# Side-chain changes in a minibinder against a bacterial metal-binding protein

The starting design was a 71-residue minibinder that laid three helices against its target, a bacterial metal-binding protein.

Target: MKINFDDLIKDALELKATYAAMADTSKIKFHEDYRKACERNVCRKYDTNWMGPPAVGPINELMDKVKKYKQGILIQTAHKLSSSFDYKGMISAGKEHNEIFGKIFDHVKNKYKFENVLALKAGCCDICERCTYLDGEKCRFPDKALSSVEAYGIDVMALEKSAGIPYYNGPNTISYVGLILFNE

Starting design: GRRELLKKIIERLIEEGGMSFRQVIQAFGREYEDAEEIEEAFLQRFRNKKVNPDDLEDLIEFFEFYIEEYR

A model of the two together, with the target as the first chain:
Amino acid sequence: MKINFDDLIKDALELKATYAAMADTSKIKFHEDYRKACERNVCRKYDTNWMGPPAVGPINELMDKVKKYKQGILIQTAHKLSSSFDYKGMISAGKEHNEIFGKIFDHVKNKYKFENVLALKAGCCDICERCTYLDGEKCRFPDKALSSVEAYGIDVMALEKSAGIPYYNGPNTISYVGLILFNE
Amino acid sequence: GRRELLKKIIERLIEEGGMSFRQVIQAFGREYEDAEEIEEAFLQRFRNKKVNPDDLEDLIEFFEFYIEEYR
Repeated sequence: MKINFDDLIKDALELKATYAAMADTSKIKFHEDYRKACERNVCRKYDTNWMGPPAVGPINELMDKVKKYKQGILIQTAHKLSSSFDYKGMISAGKEHNEIFGKIFDHVKNKYKFENVLALKAGCCDICERCTYLDGEKCRFPDKALSSVEAYGIDVMALEKSAGIPYYNGPNTISYVGLILFNE
Repeated sequence: GRRELLKKIIERLIEEGGMSFRQVIQAFGREYEDAEEIEEAFLQRFRNKKVNPDDLEDLIEFFEFYIEEYR
């Protein structure tokens, strides 16, 4: 099946993405330094779930996995904040982004027959209150569980720039980015 | 003061929000017109071991510097 990229972008915007653009996977840059920071458990999510480190694997294997995809769509949602210190707004915006991104990913899966698909969300997997990883059991939702763009060390700023999506959306805003990679 | 407020917000983003260290950098960076420059400056300092991301005080000092310099 040939993919109409204009339709894919239109669908993403109709599902409430603020920006959507095709991503050139050959231009994706990686920063191992952020993976090392995550391994120090600053976010308190290290070693807690199947989709994050260390379970997701070493960074070089994740980079190689990304490079096997030829095409992608970058999804940004932008959200207004009440002030520069509105941390509750920042957190709620992240949750809203992941709901929108999840609907876009589900739509893409249902409408298209990709040979391979990899979706990378903003922030750690949050489907389950307590991940089965902690019990040594298989993931409950293998078709829905997603790793973060951050876990893969992807340079989101460079990727947004290359795709023509603004990194800065104006004062008192926050934006989040998800990426869906595929081969036709 | 401002330092104590900044520390509280960063701690809340990490603990309540579950944000990774990178997400905290990006959240504050995206608040400012020079967001790309701030993120690059942090990454360069981290690469050169001029900031320790395991040390919340280093992160706070970084953002105090850039908040004071840019807004």

Helix 1 covered the target's hydrophobic F85, Y87, M90 and I91. Helices 2 and 3 both reached target Y34 and Y167, with salt bridges to nearby charged residues, and the following loop rested on target A37. All structures and effects described here came from computation, not from experiment.

## R12W+F46Q

Binder R12 lay against target Y87, and binder F46 against target D33 and A37. Replacing both gave a far poorer predicted binder, with no reliable placement on the target. Losing the phenylalanine ring may have mattered, but the two changes could not be separated.

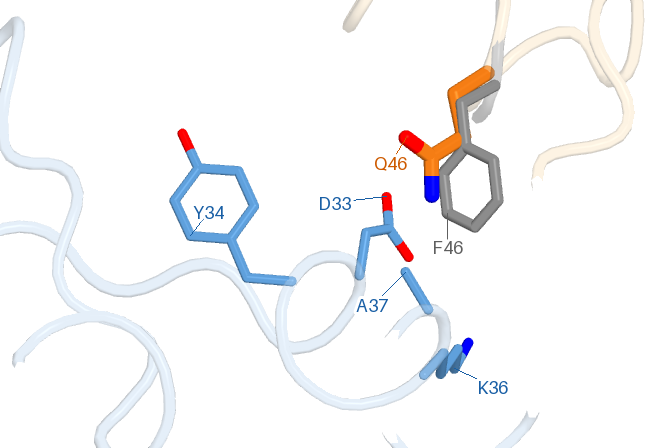
F46Q beside target D33, Y34, K36 and A37, with the old side chain gray, the new one orange and target residues blue. These views use one predicted model apiece and draw its polar contacts as dashes; a bond that most other predictions lack is treated as absent in the text.

## E39L+E40S

In helix 3, E39 hydrogen-bonded to target Y167, while E40 only grazed target M157. The pair was computed to be strongly unfavorable. No dependable binding mode emerged, leaving it unclear whether the hydrogen bond, the charges or serine's weaker helix propensity was responsible.

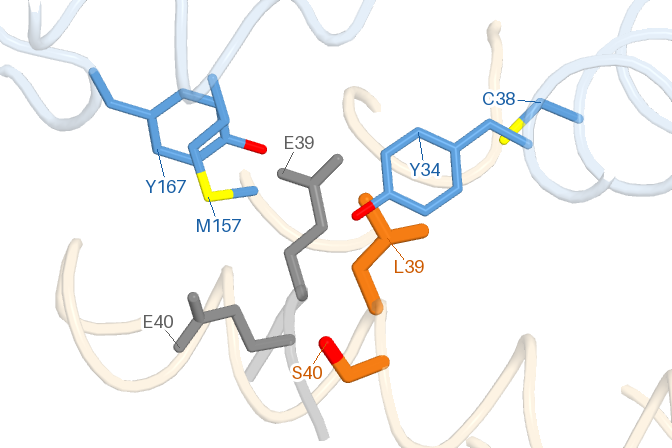
E39L+E40S with target Y34, C38, M157 and Y167.

## L5W+L13P

Binder L5 made no lasting contact, whereas L13 sat on target Y87 and M90. This variant was a much poorer predicted binder and could not be placed with confidence. Proline probably distorted helix 1, although the tryptophan may have contributed.

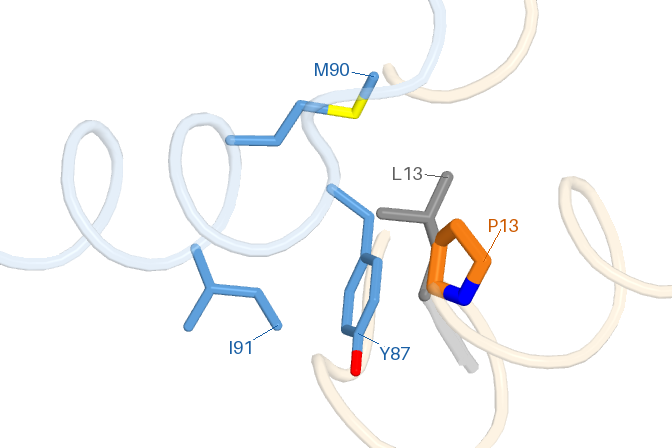
L13P near target Y87, M90 and I91.

## E31W

E31, in helix 2, rested against target S84. Tryptophan here was computed to be unfavorable. The modelled complex was uncertain, so it is only an inference that the bulky indole fitted poorly beside this target loop.

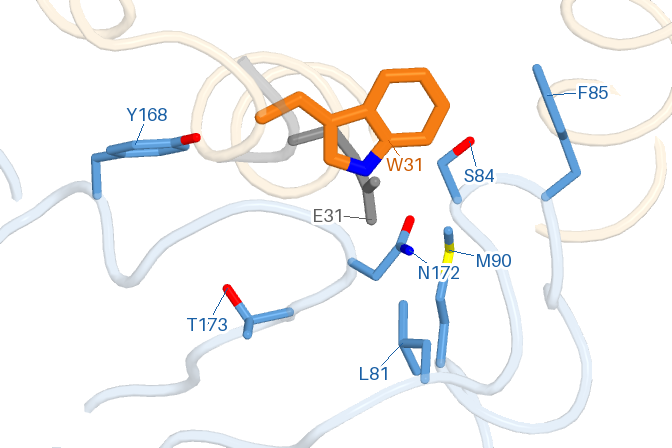
E31W among target L81, S84, F85, M90 and Y168.

## L13F

This change put an aromatic ring in place of the leucine lying on target Y87 and M90. Predicted binding was far poorer, and the binder found no convincing position. Since phenylalanine is also hydrophobic, the site seemed to select for shape as well.

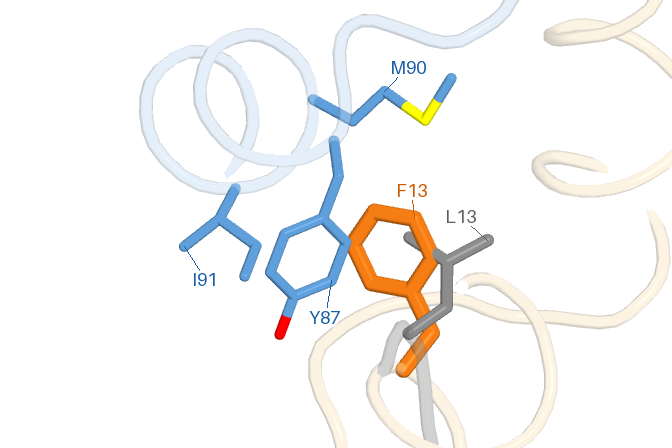
L13F with target Y87, M90 and I91.

## R30D

Binder R30 formed a salt bridge with target E160, lay along target Y167 and hydrogen-bonded to its backbone. Reversing the charge was computed to be highly unfavorable and left no trustworthy complex. Aspartate was probably too short to cover the tyrosine, and would be repelled by the glutamate.

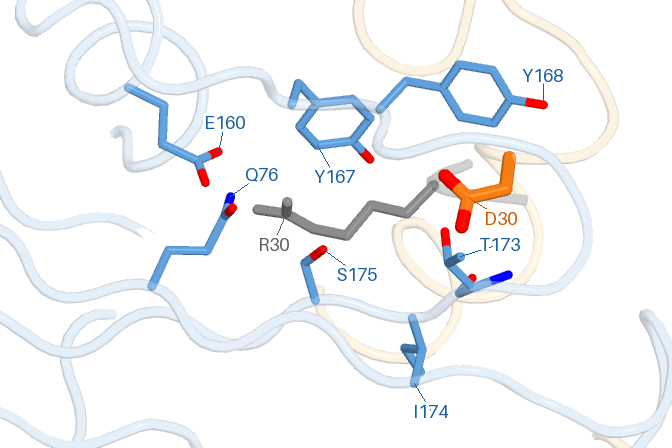
R30D near target E160, Y167, Y168 and S175.

## L13M+N52E

Binder L13 contacted target Y87 and M90, and loop residue N52 just brushed target R40. The variant was a far poorer predicted binder, without a well-defined orientation, so the starting design remained the incumbent. Flexible methionine may have fitted less well than leucine, but N52E could also have been to blame.

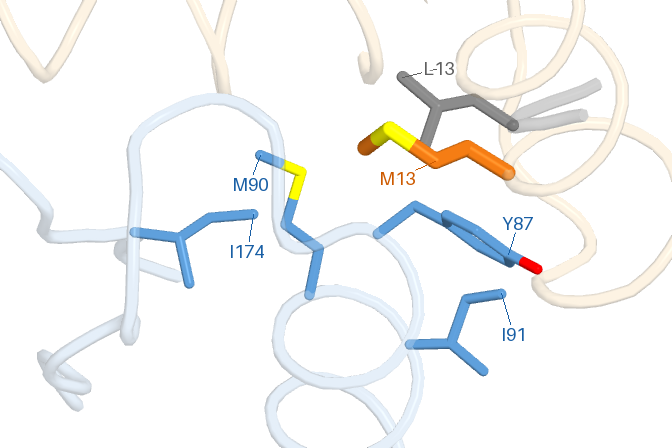
L13M with target Y87, M90, I91 and I174.

## R22L+E31Q

In helix 2, R22 touched target Y34 and E150 and hydrogen-bonded to the backbone of target I154, while E31 lay against target S84. Together the changes gave a better predicted binder, which became the incumbent.

L22 kept only the contact with target Y34. Q31 touched target L81 and S84 and hydrogen-bonded to the latter's backbone, and binder F28 gained contact with target M90. An amide can donate a hydrogen bond where a carboxylate cannot, without tryptophan's bulk. That may have helped, though neither change was tested alone.

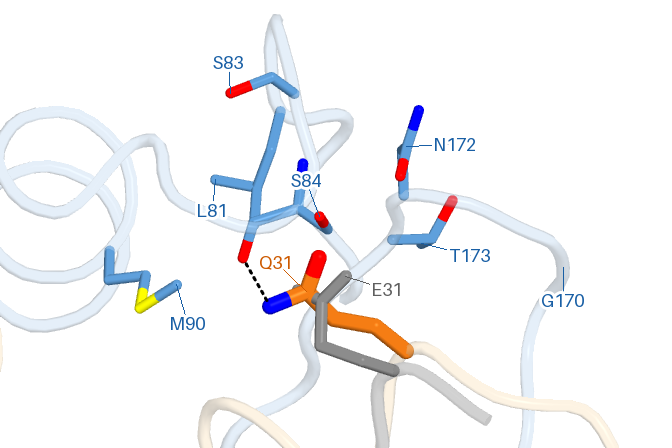
E31Q among target L81, S83, S84 and N172.

## E39L

In the incumbent, E39 hydrogen-bonded to target Y34 and Y167 and leaned on target M157. Leucine was computed to be about neutral and was not kept. It retained only the methionine contact, suggesting that those hydrogen bonds were dispensable. The earlier loss with E39L+E40S may therefore have involved E40S, although the background differed.

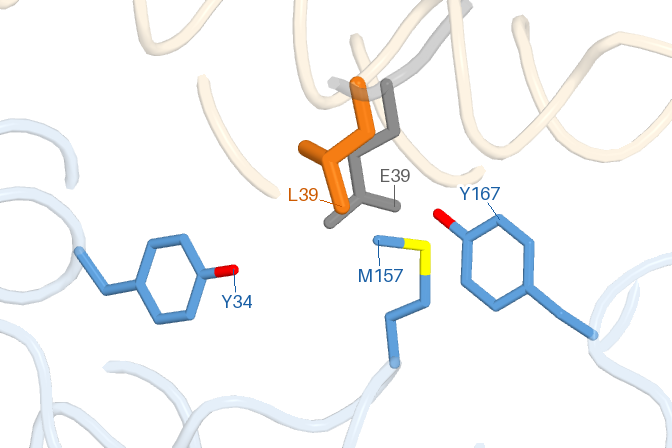
E39L beside target Y34, M157 and Y167.

## L5E

L5, early in helix 1, had no persistent partner on the target. Glutamate was computed to be favorable, and this variant became the incumbent.

E5 had no steady partner either. Elsewhere, binder I14 met target R44, the backbone of binder L22 hydrogen-bonded to target Y34, and binder Q23 to target E150, while some helix 3 contacts disappeared. A charged residue may suit an exposed helical position better than leucine, but any effect on the interface appeared indirect.

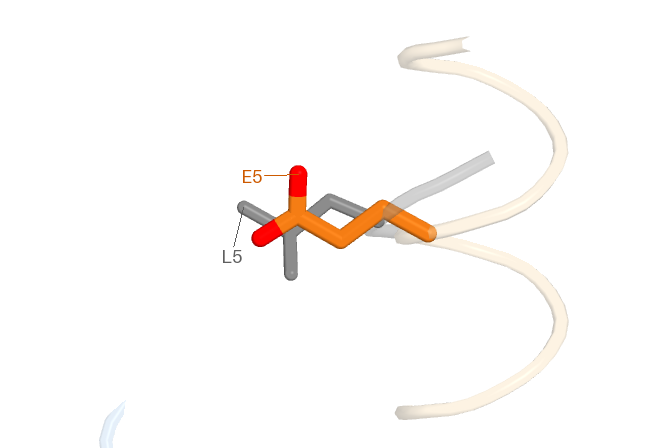
L5E, with no target residue close enough to be drawn.

## L43F

L43, in helix 3, now touched target H31. Phenylalanine made a poorer predicted binder. The ring lay on target D33 and Y34 instead, and the hydrogen bond from binder L22 to that tyrosine disappeared, so the extra bulk may have shifted the binder's seating.

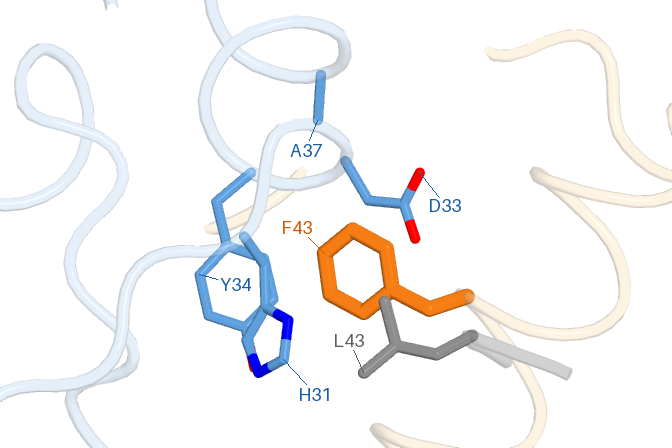
L43F with target H31, D33, Y34 and A37.

## L6R

Binder L6 made only glancing contact with target F85. Arginine in its place was computed to be strongly unfavorable. R6 did lie against that ring, but the hydrogen bonds from binder L22 and Q23 were lost. A charge beside the hydrophobic patch, or loss of a leucine supporting the binder's fold, could account for this.

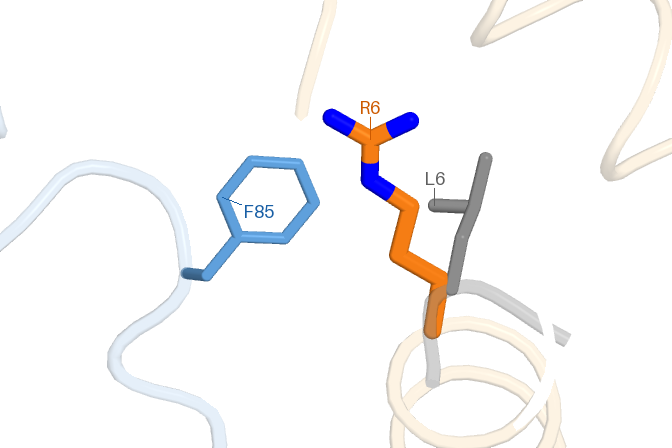
L6R next to target F85.

## P53G

Loop residue P53 sat on target A37 and C38, its backbone hydrogen-bonded to target N41. With glycine, predicted binding was essentially unchanged, and the incumbent stayed. G53 held no stable contact, but gains elsewhere, including a hydrogen bond from binder Q31 to the backbone of target N172, may have compensated.

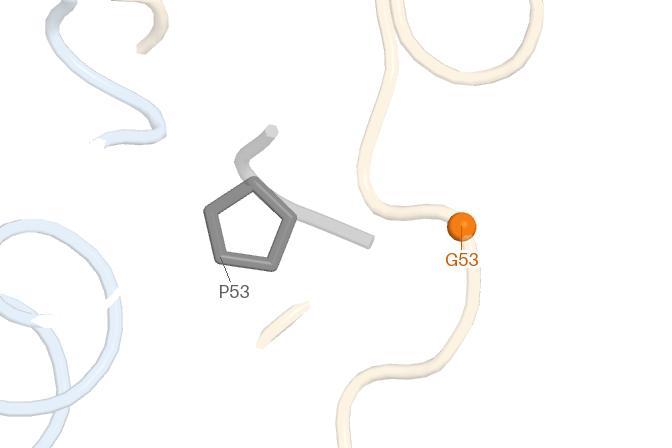
P53G, with the old binder laid onto the new pose and no target residue near enough to draw.

## E36Q+R47S

Binder E36 lay against target M157 and formed a salt bridge with target K161; R47 had no consistent contact in the incumbent. The result was a far poorer predicted binder. Q36 touched target M157 and Y167 without the salt bridge, and S47 skimmed target D33. The lost charge pair was a plausible cause, though R47S could not be excluded.

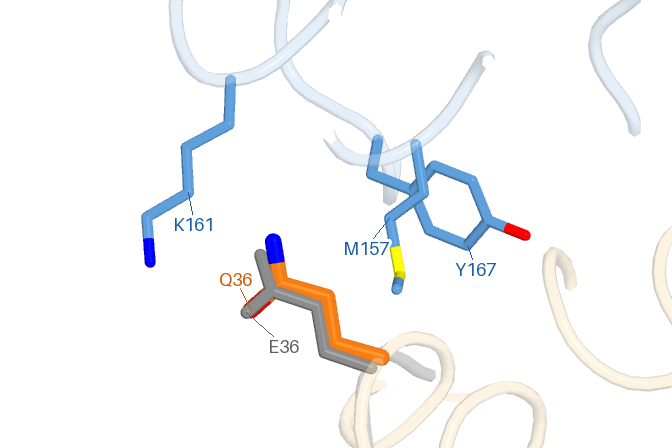
E36Q with target M157, K161 and Y167.

## I9T+G17Q

In helix 1, I9 rested on target Y87, and G17 scarcely reached target I91. The combination was computed to be unfavorable. T9 touched target F85 and Y87 and hydrogen-bonded to the former's backbone, while Q17 settled on target I91. Binder F28 lost target M90, however, so the local gains may have cost a better fit elsewhere. Neither change could be singled out.

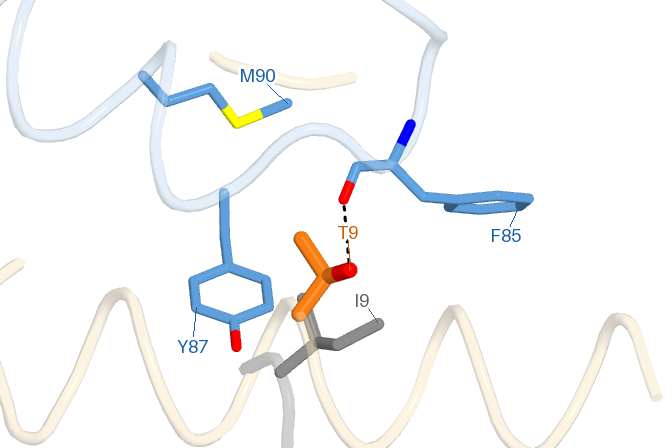
I9T beside target F85, Y87 and M90.

## E33Q

Binder E33, in the loop after helix 2, lay on target Y168. Removing its charge produced a poorer predicted binder. Q33 kept the same partner, so local contacts did not explain the result, although more distant ones shifted, including the loss of binder M19 against target Y176.

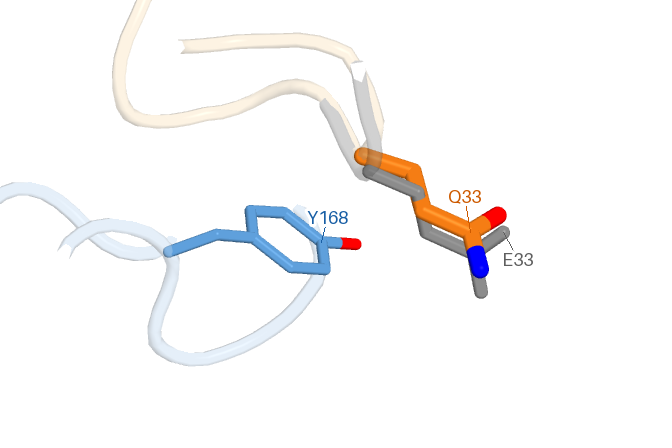
E33Q next to target Y168.

## E36Q+L43F

These changes replaced the glutamate paired with target K161 and the leucine touching target H31. They were computed to be strongly unfavorable. Q36 only grazed target M157, K161 and Y167, while F43 again lay on target D33 and Y34. Because L43F alone had cost less, E36Q appeared to add a penalty, probably through the missing salt bridge.

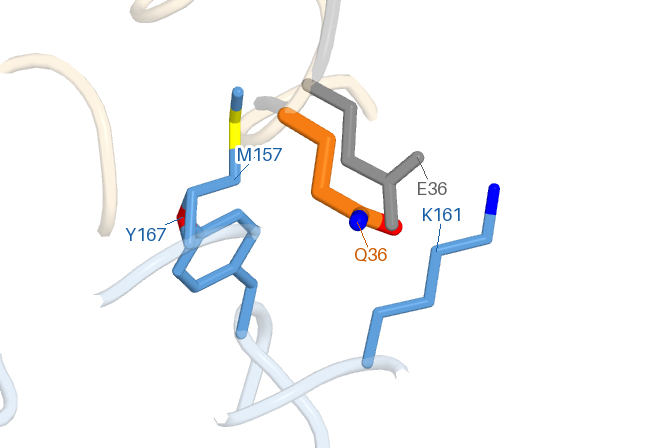
E36Q near target M157, K161 and Y167.

## The final design and what the target wants

The best design carried L5E+R22L+E31Q. It was a far better predicted binder than the start, with a confidently modelled interface.

Final design: GRREELKKIIERLIEEGGMSFLQVIQAFGRQYEDAEEIEEAFLQRFRNKKVNPDDLEDLIEFFEFYIEEYR

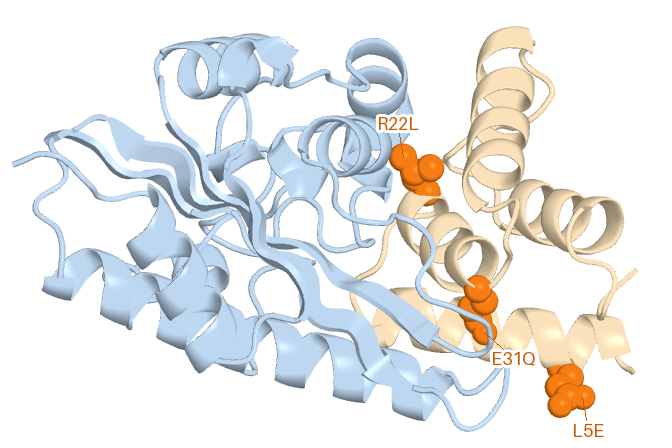
The whole final complex, with the target pale blue, the binder pale orange and side chains that differ from the start as orange spheres.

The predictions favored an aliphatic face on helix 1 against target Y87, M90 and I91, centred on binder L13, with L6 and I9 retained and glutamate at the noncontacting position 5. They also favored complementary charges, binder R30 for target E160 and binder E36 for target K161, along with glutamate at binder position 33. In helix 2, leucine at 22 against target Y34 and glutamine at 31 beside the backbone of target S84 were favored as a pair. Binder F46 covered target D33, Y34 and A37, though its contribution was never isolated, while E39L and P53G were tolerated.

The predictions argued against aromatic replacements at binder positions 13, 31 and 43, arginine at 6, and removing or reversing the salt-bridging charges at 30 and 36. New local contacts did not ensure better predicted binding when contacts elsewhere gave way.